# Shaping a minibinder against a Pseudomonas fimbrial protein

The starting design was a minibinder of 66 residues, with three helices that lay against the strands and loops of a fimbrial protein from Pseudomonas.

Target sequence: MKKSLIAFATLAALSASAMHAQASDGTINFNGKVQDVTCTIKINGAGTGDGTVTLPTVSKTSLAGVGTTGGDTTFTIDLSGCTGSEVSGNPGVAVFFEPGANVTSQGRLKNIGSGAPEVDLAIFRNGSALQLGAAPASAFTNISGTGASMPFTVKYYSNSATPSAGEVKSSVTYSIVYP

Starting binder sequence: SEERREKMKMAIALAKIVLRKMKKGEPTERTEKALEDYVLKNLNEEEQEYFRRKYEEMKEEMRRSQ

Predicted starting complex, target first:
């Protein structure tokens, strides 16, 4: 018998989080929390916690067909300077790509750019498509020394046999899961 | 049962994310649904009961810390 966790769903959503659009193919925003473990978080090993990942331009014909992917672009979420009592035990961490306005029911990011409405962005880890907005897979990445680097691949994903040309932009927020 | 402990740890970690969002006044409905889906899919009935009790304790602790 399925027991409903109605208590989890009794609070209505208050206000939508606003995310700034950037002149790029994607943006990552950070949400952190105060815990025993504290790390500096960077995207592609650089700069601030807000990252931009730019995919190459591809032809619309290279995306002809539902489920066709292209523009594979690697990025990393990098933890460094980790401190706290759990660091000495080499704890596992994971990335939770949070559900949000751009996250579709298929776990991809909808295009909020001009044109190409049939093209989503999909994020892959270790060769498998992620279900964005759902709990991360059980595979944690161990913090080694004072950090970890978690590689991902973002790809265009076509929902059409004949996708339109256009700009592809989207964004997702994420949290680091410390078990 | 190590796999079961890992699933409970994930449920607790997601709950902490929900509660942090509540404390900051951020919208939580989507993250609550992600937690609910995870708990229903991955925990058995006894584990779900334990999680519900633990989650209520965590919410009460958060309220006292405000």

All structures and binding outcomes described here were computed by a model, and none was measured.

Helix 1 supplied much of the interface. Binder K9 rested on target P179, binder M10 on target P136, F140 and V177, and binder L14 on target F96 and A135. Binder I17 and R20 met target S175, while binder K21 formed a salt bridge with target E98. From helix 2, binder R30 reached target P99 and G100, binder T31 target F96, and binder Y38 target A135. Parts of helices 2 and 3 also gathered around target F8.

Each variant was made from the running best, initially this design, and compared with it.

## 1. M to Q at position 10 and E to Q at position 32

Binder M10 lay against target P136, F140 and V177, whereas binder E32 had no steady partner on the target. The variant ranked worse and was set aside. The pose shifted, and of those partners Q10 kept only P136, while Q32 stayed free. A polar amide probably suited this nonpolar patch poorly, although the two replacements were not separated.

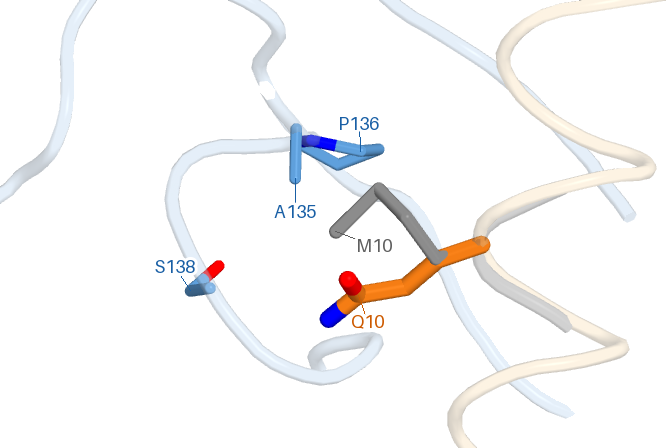
M to Q at position 10 near target A135, P136 and S138, with the old binder overlaid on the new pose, the old side chain gray, the new one orange and target residues blue. The close-ups each come from a single predicted structure, whose polar contacts are dashed; the text goes by what most predictions agree on, which may be fewer bonds.

## 2. E to L at position 6 and R to G at position 30

Binder E6, in helix 1, made no lasting target contact, and binder R30 leaned on target P99 and G100. Computed binding went up, and both replacements entered the running best. In a shifted pose, L6 settled on target P91 and F140, while G30 only grazed target P99. Covering nonpolar rings with leucine is a plausible gain, but either replacement could have contributed.

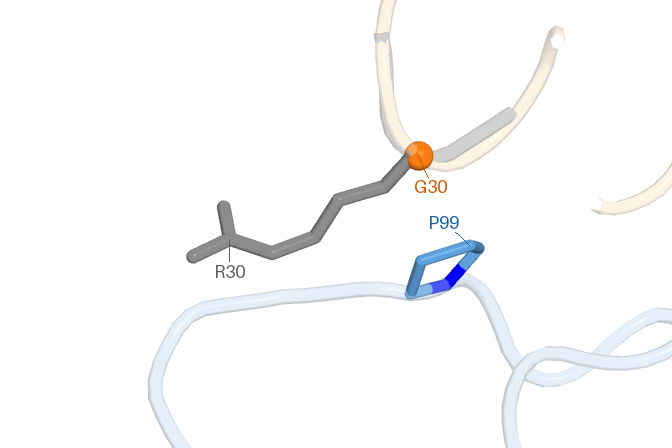
R to G at position 30 beside target P99, with the old binder overlaid on the new pose.

## 3. K to L at position 9

Binder K9 rested on target P179. Leucine was predicted to stabilize the complex and was carried forward. L9 touched target P91 as well as P179, binder R5 gained a hydrogen bond to the backbone of target G89, and binder I17 reached target V177. The proline rings probably suited a hydrocarbon side chain better than a charged one.

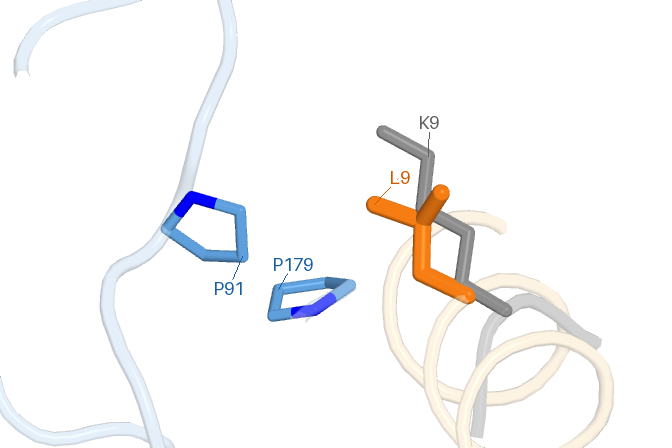
K to L at position 9 with target P91 and P179.

## 4. R to K at position 5

Binder R5, early in helix 1, donated a hydrogen bond to the backbone of target G89. Predicted binding was weaker with lysine, so arginine stayed. K5 found no steady partner, and binder I17 left target V177. Since both residues are positive, the difference likely lay in arginine's reach and hydrogen-bonding geometry.

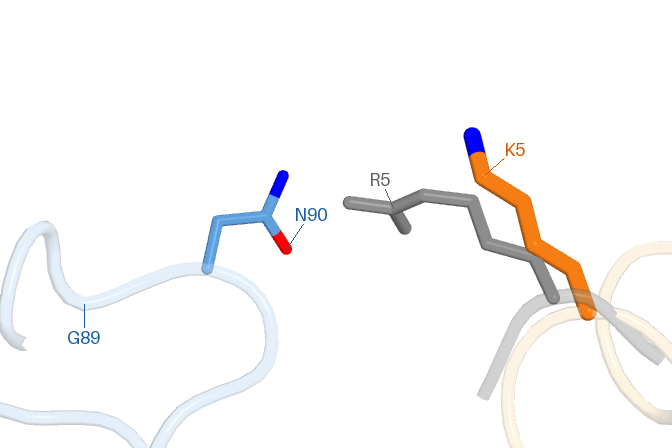
R to K at position 5 with target G89 and N90.

## 5. K to R at position 21

Binder K21, late in helix 1, paired with target E98. This replacement was expected to hurt and was not kept. R21 preserved the salt bridge, while binder I17 gained target F96 and binder M10 lost target V177. The larger charged group may have disturbed packing along the helix, though the contacts give no clear explanation.

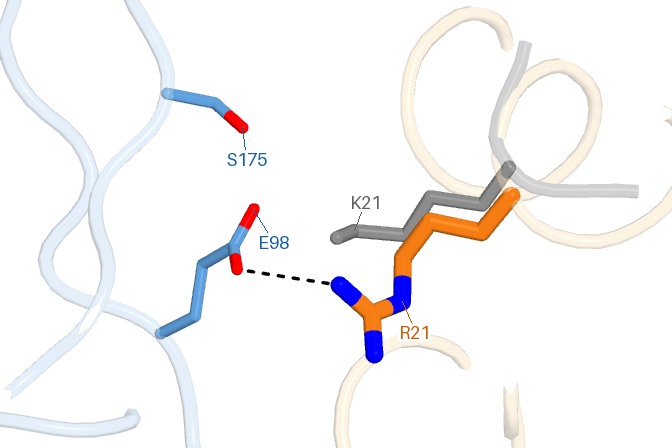
K to R at position 21 with target E98 and S175.

## 6. G to Y at position 30

Binder G30, in helix 2, only brushed target P99. With tyrosine, computed binding went down sharply, and glycine remained. Y30 pressed against that proline, but binder R5 lost its bond to target G89. Accommodating a rigid ring here may have strained the fit elsewhere.

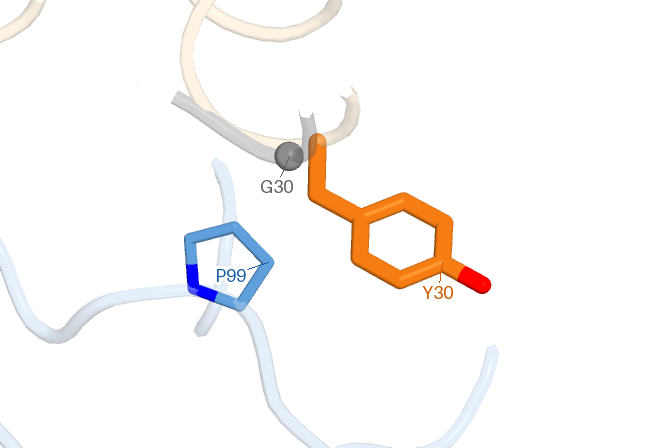
G to Y at position 30 with target P99.

## 7. E to A at position 61

Binder E61 sat in helix 3 without a steady target contact. The variant ranked about the same, leaving the running best unchanged. A61 was equally uninvolved, which suggests that this charge mattered little to the interface.

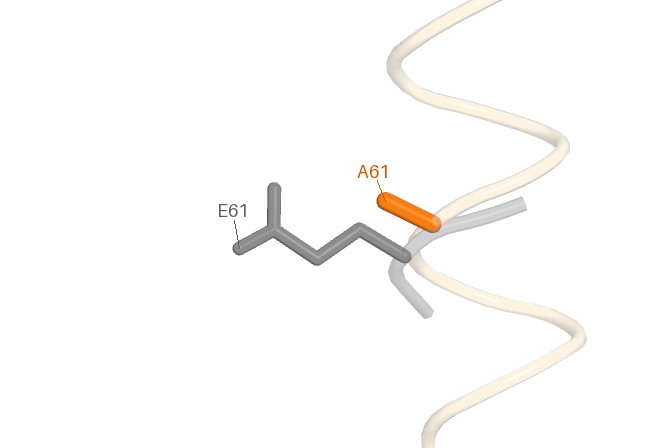
E to A at position 61, with no target residue close enough to draw.

## 8. A to Y at position 34

Binder A34, in helix 2, set its methyl group against target F96. Tyrosine was predicted to destabilize the complex greatly and was dropped. Y34 touched target F96, P99, A134 and A135 and hydrogen-bonded to the A135 backbone. However, the pose shifted, separating binder R5, L6 and L9 from target G89, F140 and P91, respectively. The ring probably acted as a wedge, gaining local contacts at the expense of helix 1.

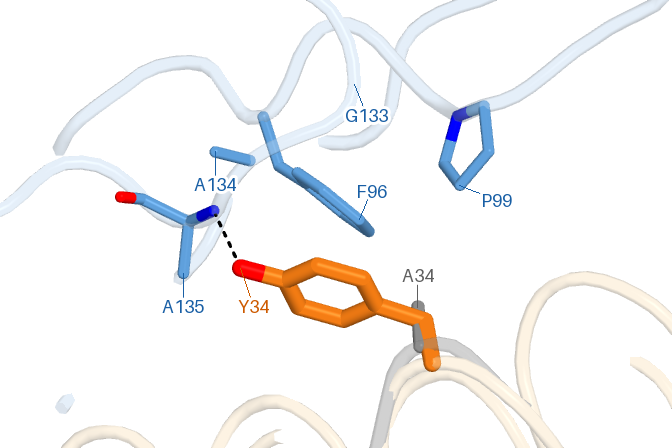
A to Y at position 34 among target F96, P99 and G133 to A135, with the old binder overlaid on the new pose.

## 9. S to D at position 1

Binder S1, in the loop at the chain's start, had no regular target partner. Predicted binding was essentially unchanged, and serine was retained. D1 also stayed free. Binder I17 lost its contact with target V177, so that contact alone seemed to count for little.

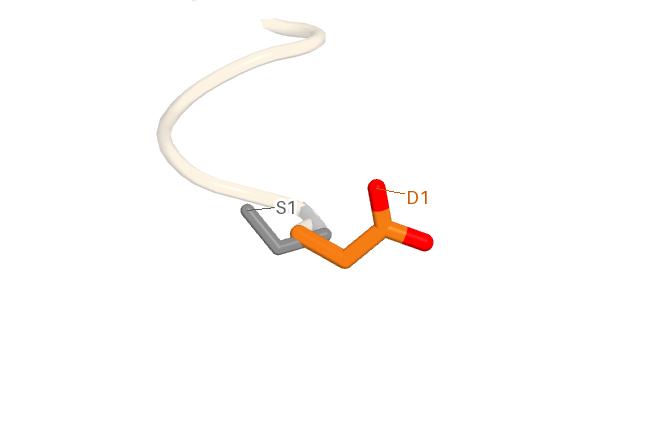
S to D at position 1, with no target residue near enough to show.

## 10. A to W at position 34

The small side chain of binder A34 lay on target F96. The tryptophan variant ranked far worse and was discarded. It could not be placed reliably on the target, so its contacts are unknown. The likely reason is that an indole ring was too large for the space alanine occupied.

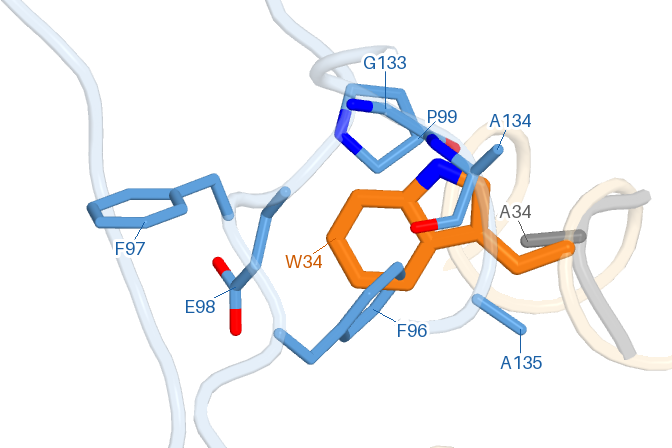
A to W at position 34, with the variant overlaid on the earlier pose near target F96 to P99 and G133 to A135.

## 11. K to Q at position 21 and T to I at position 31

Binder K21 formed the salt bridge to target E98, and binder T31 touched target F96. Together the replacements were expected to hurt, and neither was kept. The pose moved, leaving Q21 without a steady partner while I31 met target F96, E98 and P99. Losing the charge pair may have been costly, as may placing a hydrocarbon beside the target's carboxylate, but this variant cannot distinguish the two.

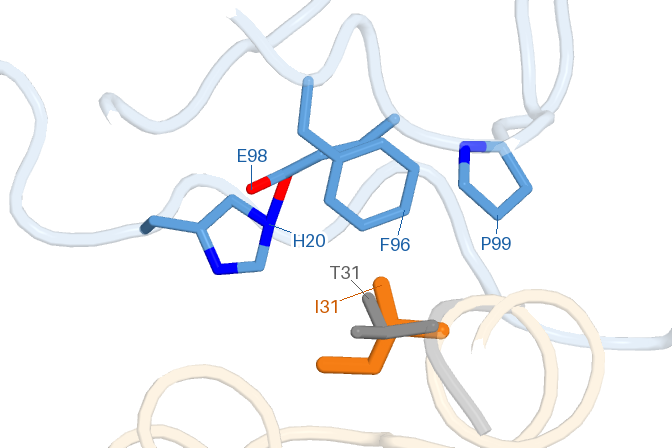
T to I at position 31 near target H20, F96, E98 and P99, with the old binder overlaid on the new pose.

## 12. M to I at position 10

Binder M10 spanned target P136, F140 and V177. Computed binding went down, so methionine stayed. I10 held only target F140, and in the shifted pose binder L6 traded target F140 for P179, while binder R5 and L9 lost target G89 and P91, respectively. Taken with the glutamine variant, this suggests that the site needed length and flexibility together with nonpolar character.

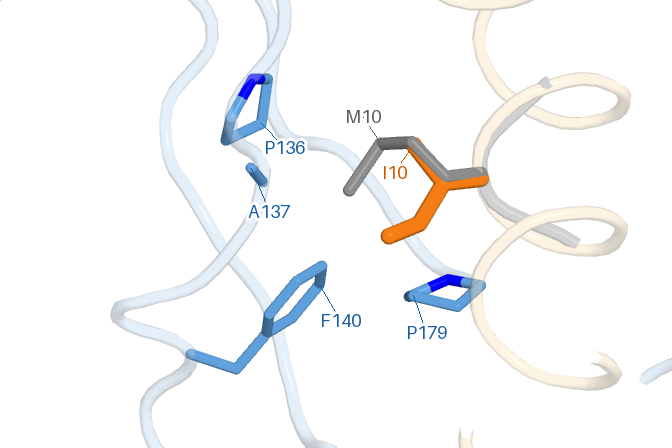
M to I at position 10 near target P136, A137, F140 and P179, with the old binder overlaid on the new pose.

## 13. E to P at position 45

Binder E45, in helix 3, did not steadily engage the target. Proline was expected neither to help nor to hurt, and it was not adopted. P45 made no lasting contact either. Proline often disrupts helices, but it may have been tolerated here because it lay near the helix's beginning.

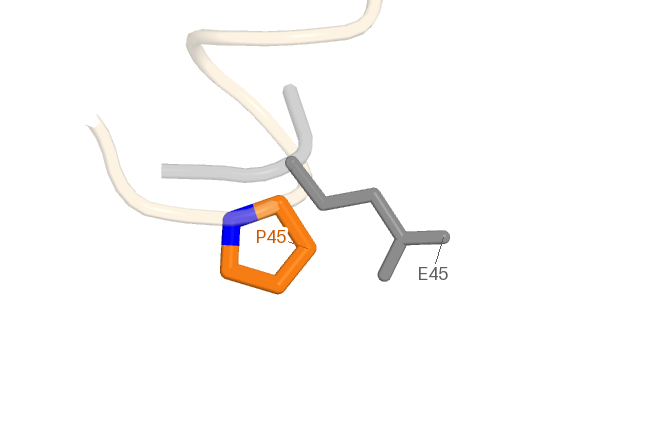
E to P at position 45, with no target residue within drawing range.

## 14. L to F at position 6

Binder L6 nestled against target P91 and F140. Predicted binding was much weaker with phenylalanine, and leucine remained. F6 kept both partners and added target P179, but the pose changed, and binder R5, L9 and M10 lost target G89, P91 and P136, respectively. The broader ring probably displaced its neighbors from a surface they had shared.

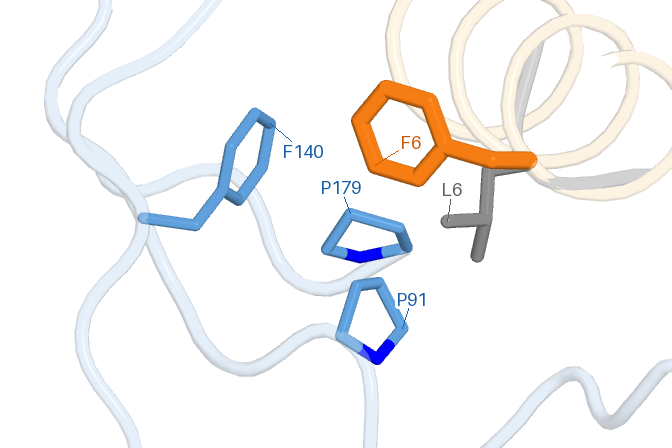
L to F at position 6 near target P91, F140 and P179, with the old binder overlaid on the new pose.

## 15. A to I at position 34

Binder A34 faced the ring of target F96. Computed binding went down steeply, and the running best stood. I34 contacted target F96, P99 and G133 to A135, while binder I17 lost target V177. Those changes alone do not explain so large a drop, but alongside tyrosine and tryptophan, isoleucine pointed to a size limit that extended beyond aromatic rings.

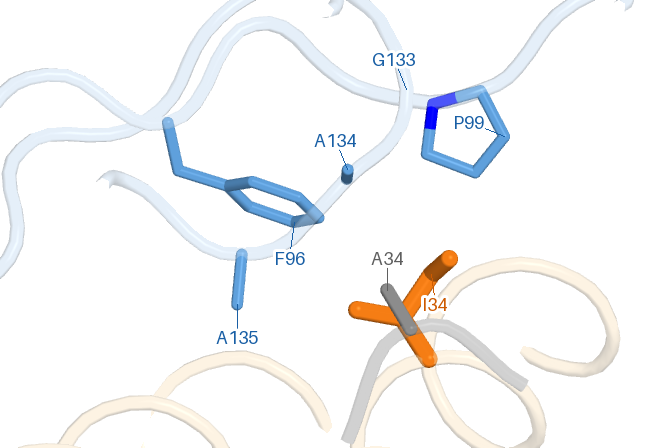
A to I at position 34 with target F96, P99 and G133 to A135.

## 16. K to H at position 21 and A to Y at position 34

Binder K21 was paired with target E98, and binder A34 rested on target F96. This combination ranked far worse and was not carried forward. No dependable pose emerged. Y34 had been very unfavorable alone and could account for the result. Histidine, being mostly uncharged, might also have weakened the salt bridge, but its effect was not isolated.

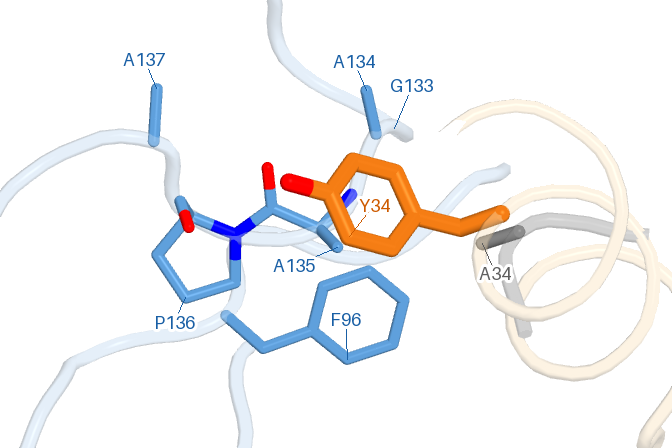
A to Y at position 34, with the variant overlaid on the earlier pose near target F96 and G133 to A137.

## 17. K to A at position 41

Binder K41, in helix 2, had no consistent target contact. Computed binding held roughly level, and lysine stayed. A41 also lay outside the interface, which probably explains the result. Binder I17 again slipped off target V177 without an evident cost.

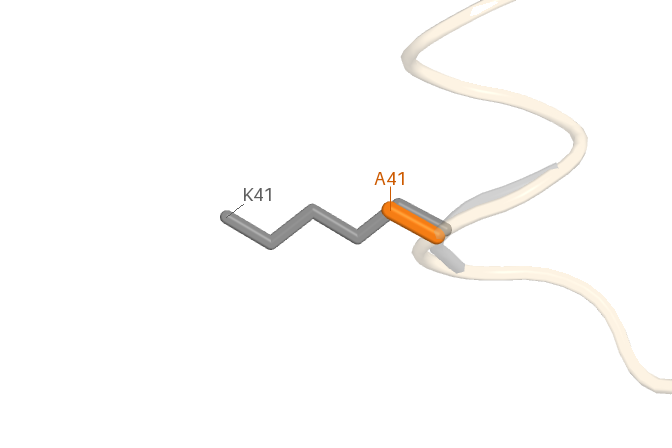
K to A at position 41, with no target residue close enough to appear.

## 18. A to G at position 13

Binder A13, midway along helix 1, lightly touched target V177, Y178 and P179. Predicted binding was stronger with glycine, and this variant became the running best. G13 still only skimmed those residues, but binder K16 gained hydrogen bonds to the backbone of target Y178 and P179, and binder I17 reached target F96. Removing the methyl group may have let the helix settle closer, outweighing glycine's usual cost to helix stability.

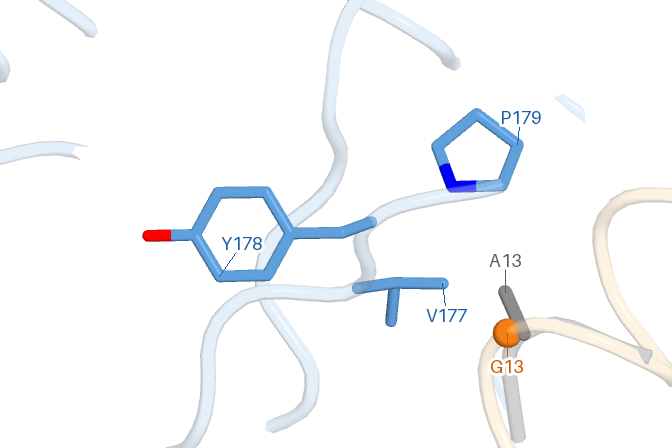
A to G at position 13 with target V177, Y178 and P179.

## The best design overall

Variant 18 was the best of the series and ranked far better than the start. It carried E to L at position 6, K to L at position 9, A to G at position 13 and R to G at position 30.

Final binder sequence: SEERRLKMLMAIGLAKIVLRKMKKGEPTEGTEKALEDYVLKNLNEEEQEYFRRKYEEMKEEMRRSQ

Its confidently predicted interface also included a salt bridge from binder K16 to target D36 and packing of binder L9 against target F140. The starting contacts with target F8 were no longer part of it.

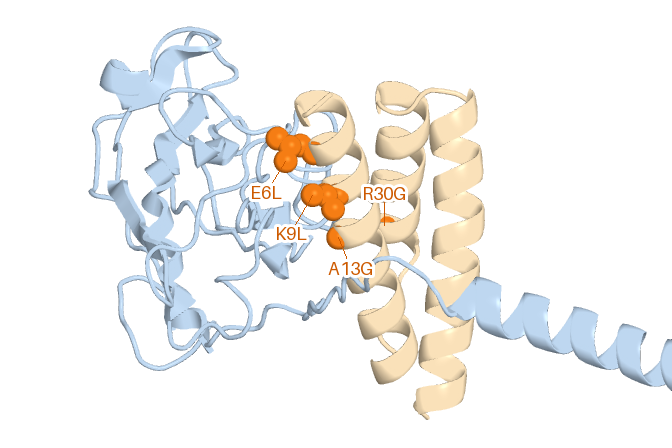
The whole final complex, with the target pale blue, the binder pale orange and the side chains that differ from the start as orange spheres.

## What this target wants from a binder

The predictions favor a helix lying close against the target's nonpolar surface around P91, P136, F140, V177 and P179. On the binder, that means leucines at positions 6 and 9, a long, flexible methionine at 10 and glycine at 13. Binder L14, I17, T31 and Y38 extend the packing over target F96 and A135, although none was varied alone.

Around this core, the favored polar side chains are binder R5 for the backbone of target G89 and binder K21 for target E98, and at both even a replacement of like charge ranked worse. Binder K16 and R20, which were never varied, add modelled bonds to the end of the target chain.

On helix 2, the predictions favor small residues, with alanine at position 34 and glycine over tyrosine at 30. They argue against bulk at 34, phenylalanine at 6 and a shorter, branched side chain at 10. Replacements outside the interface, at binder positions 1, 41, 45 and 61, offered no predicted gain.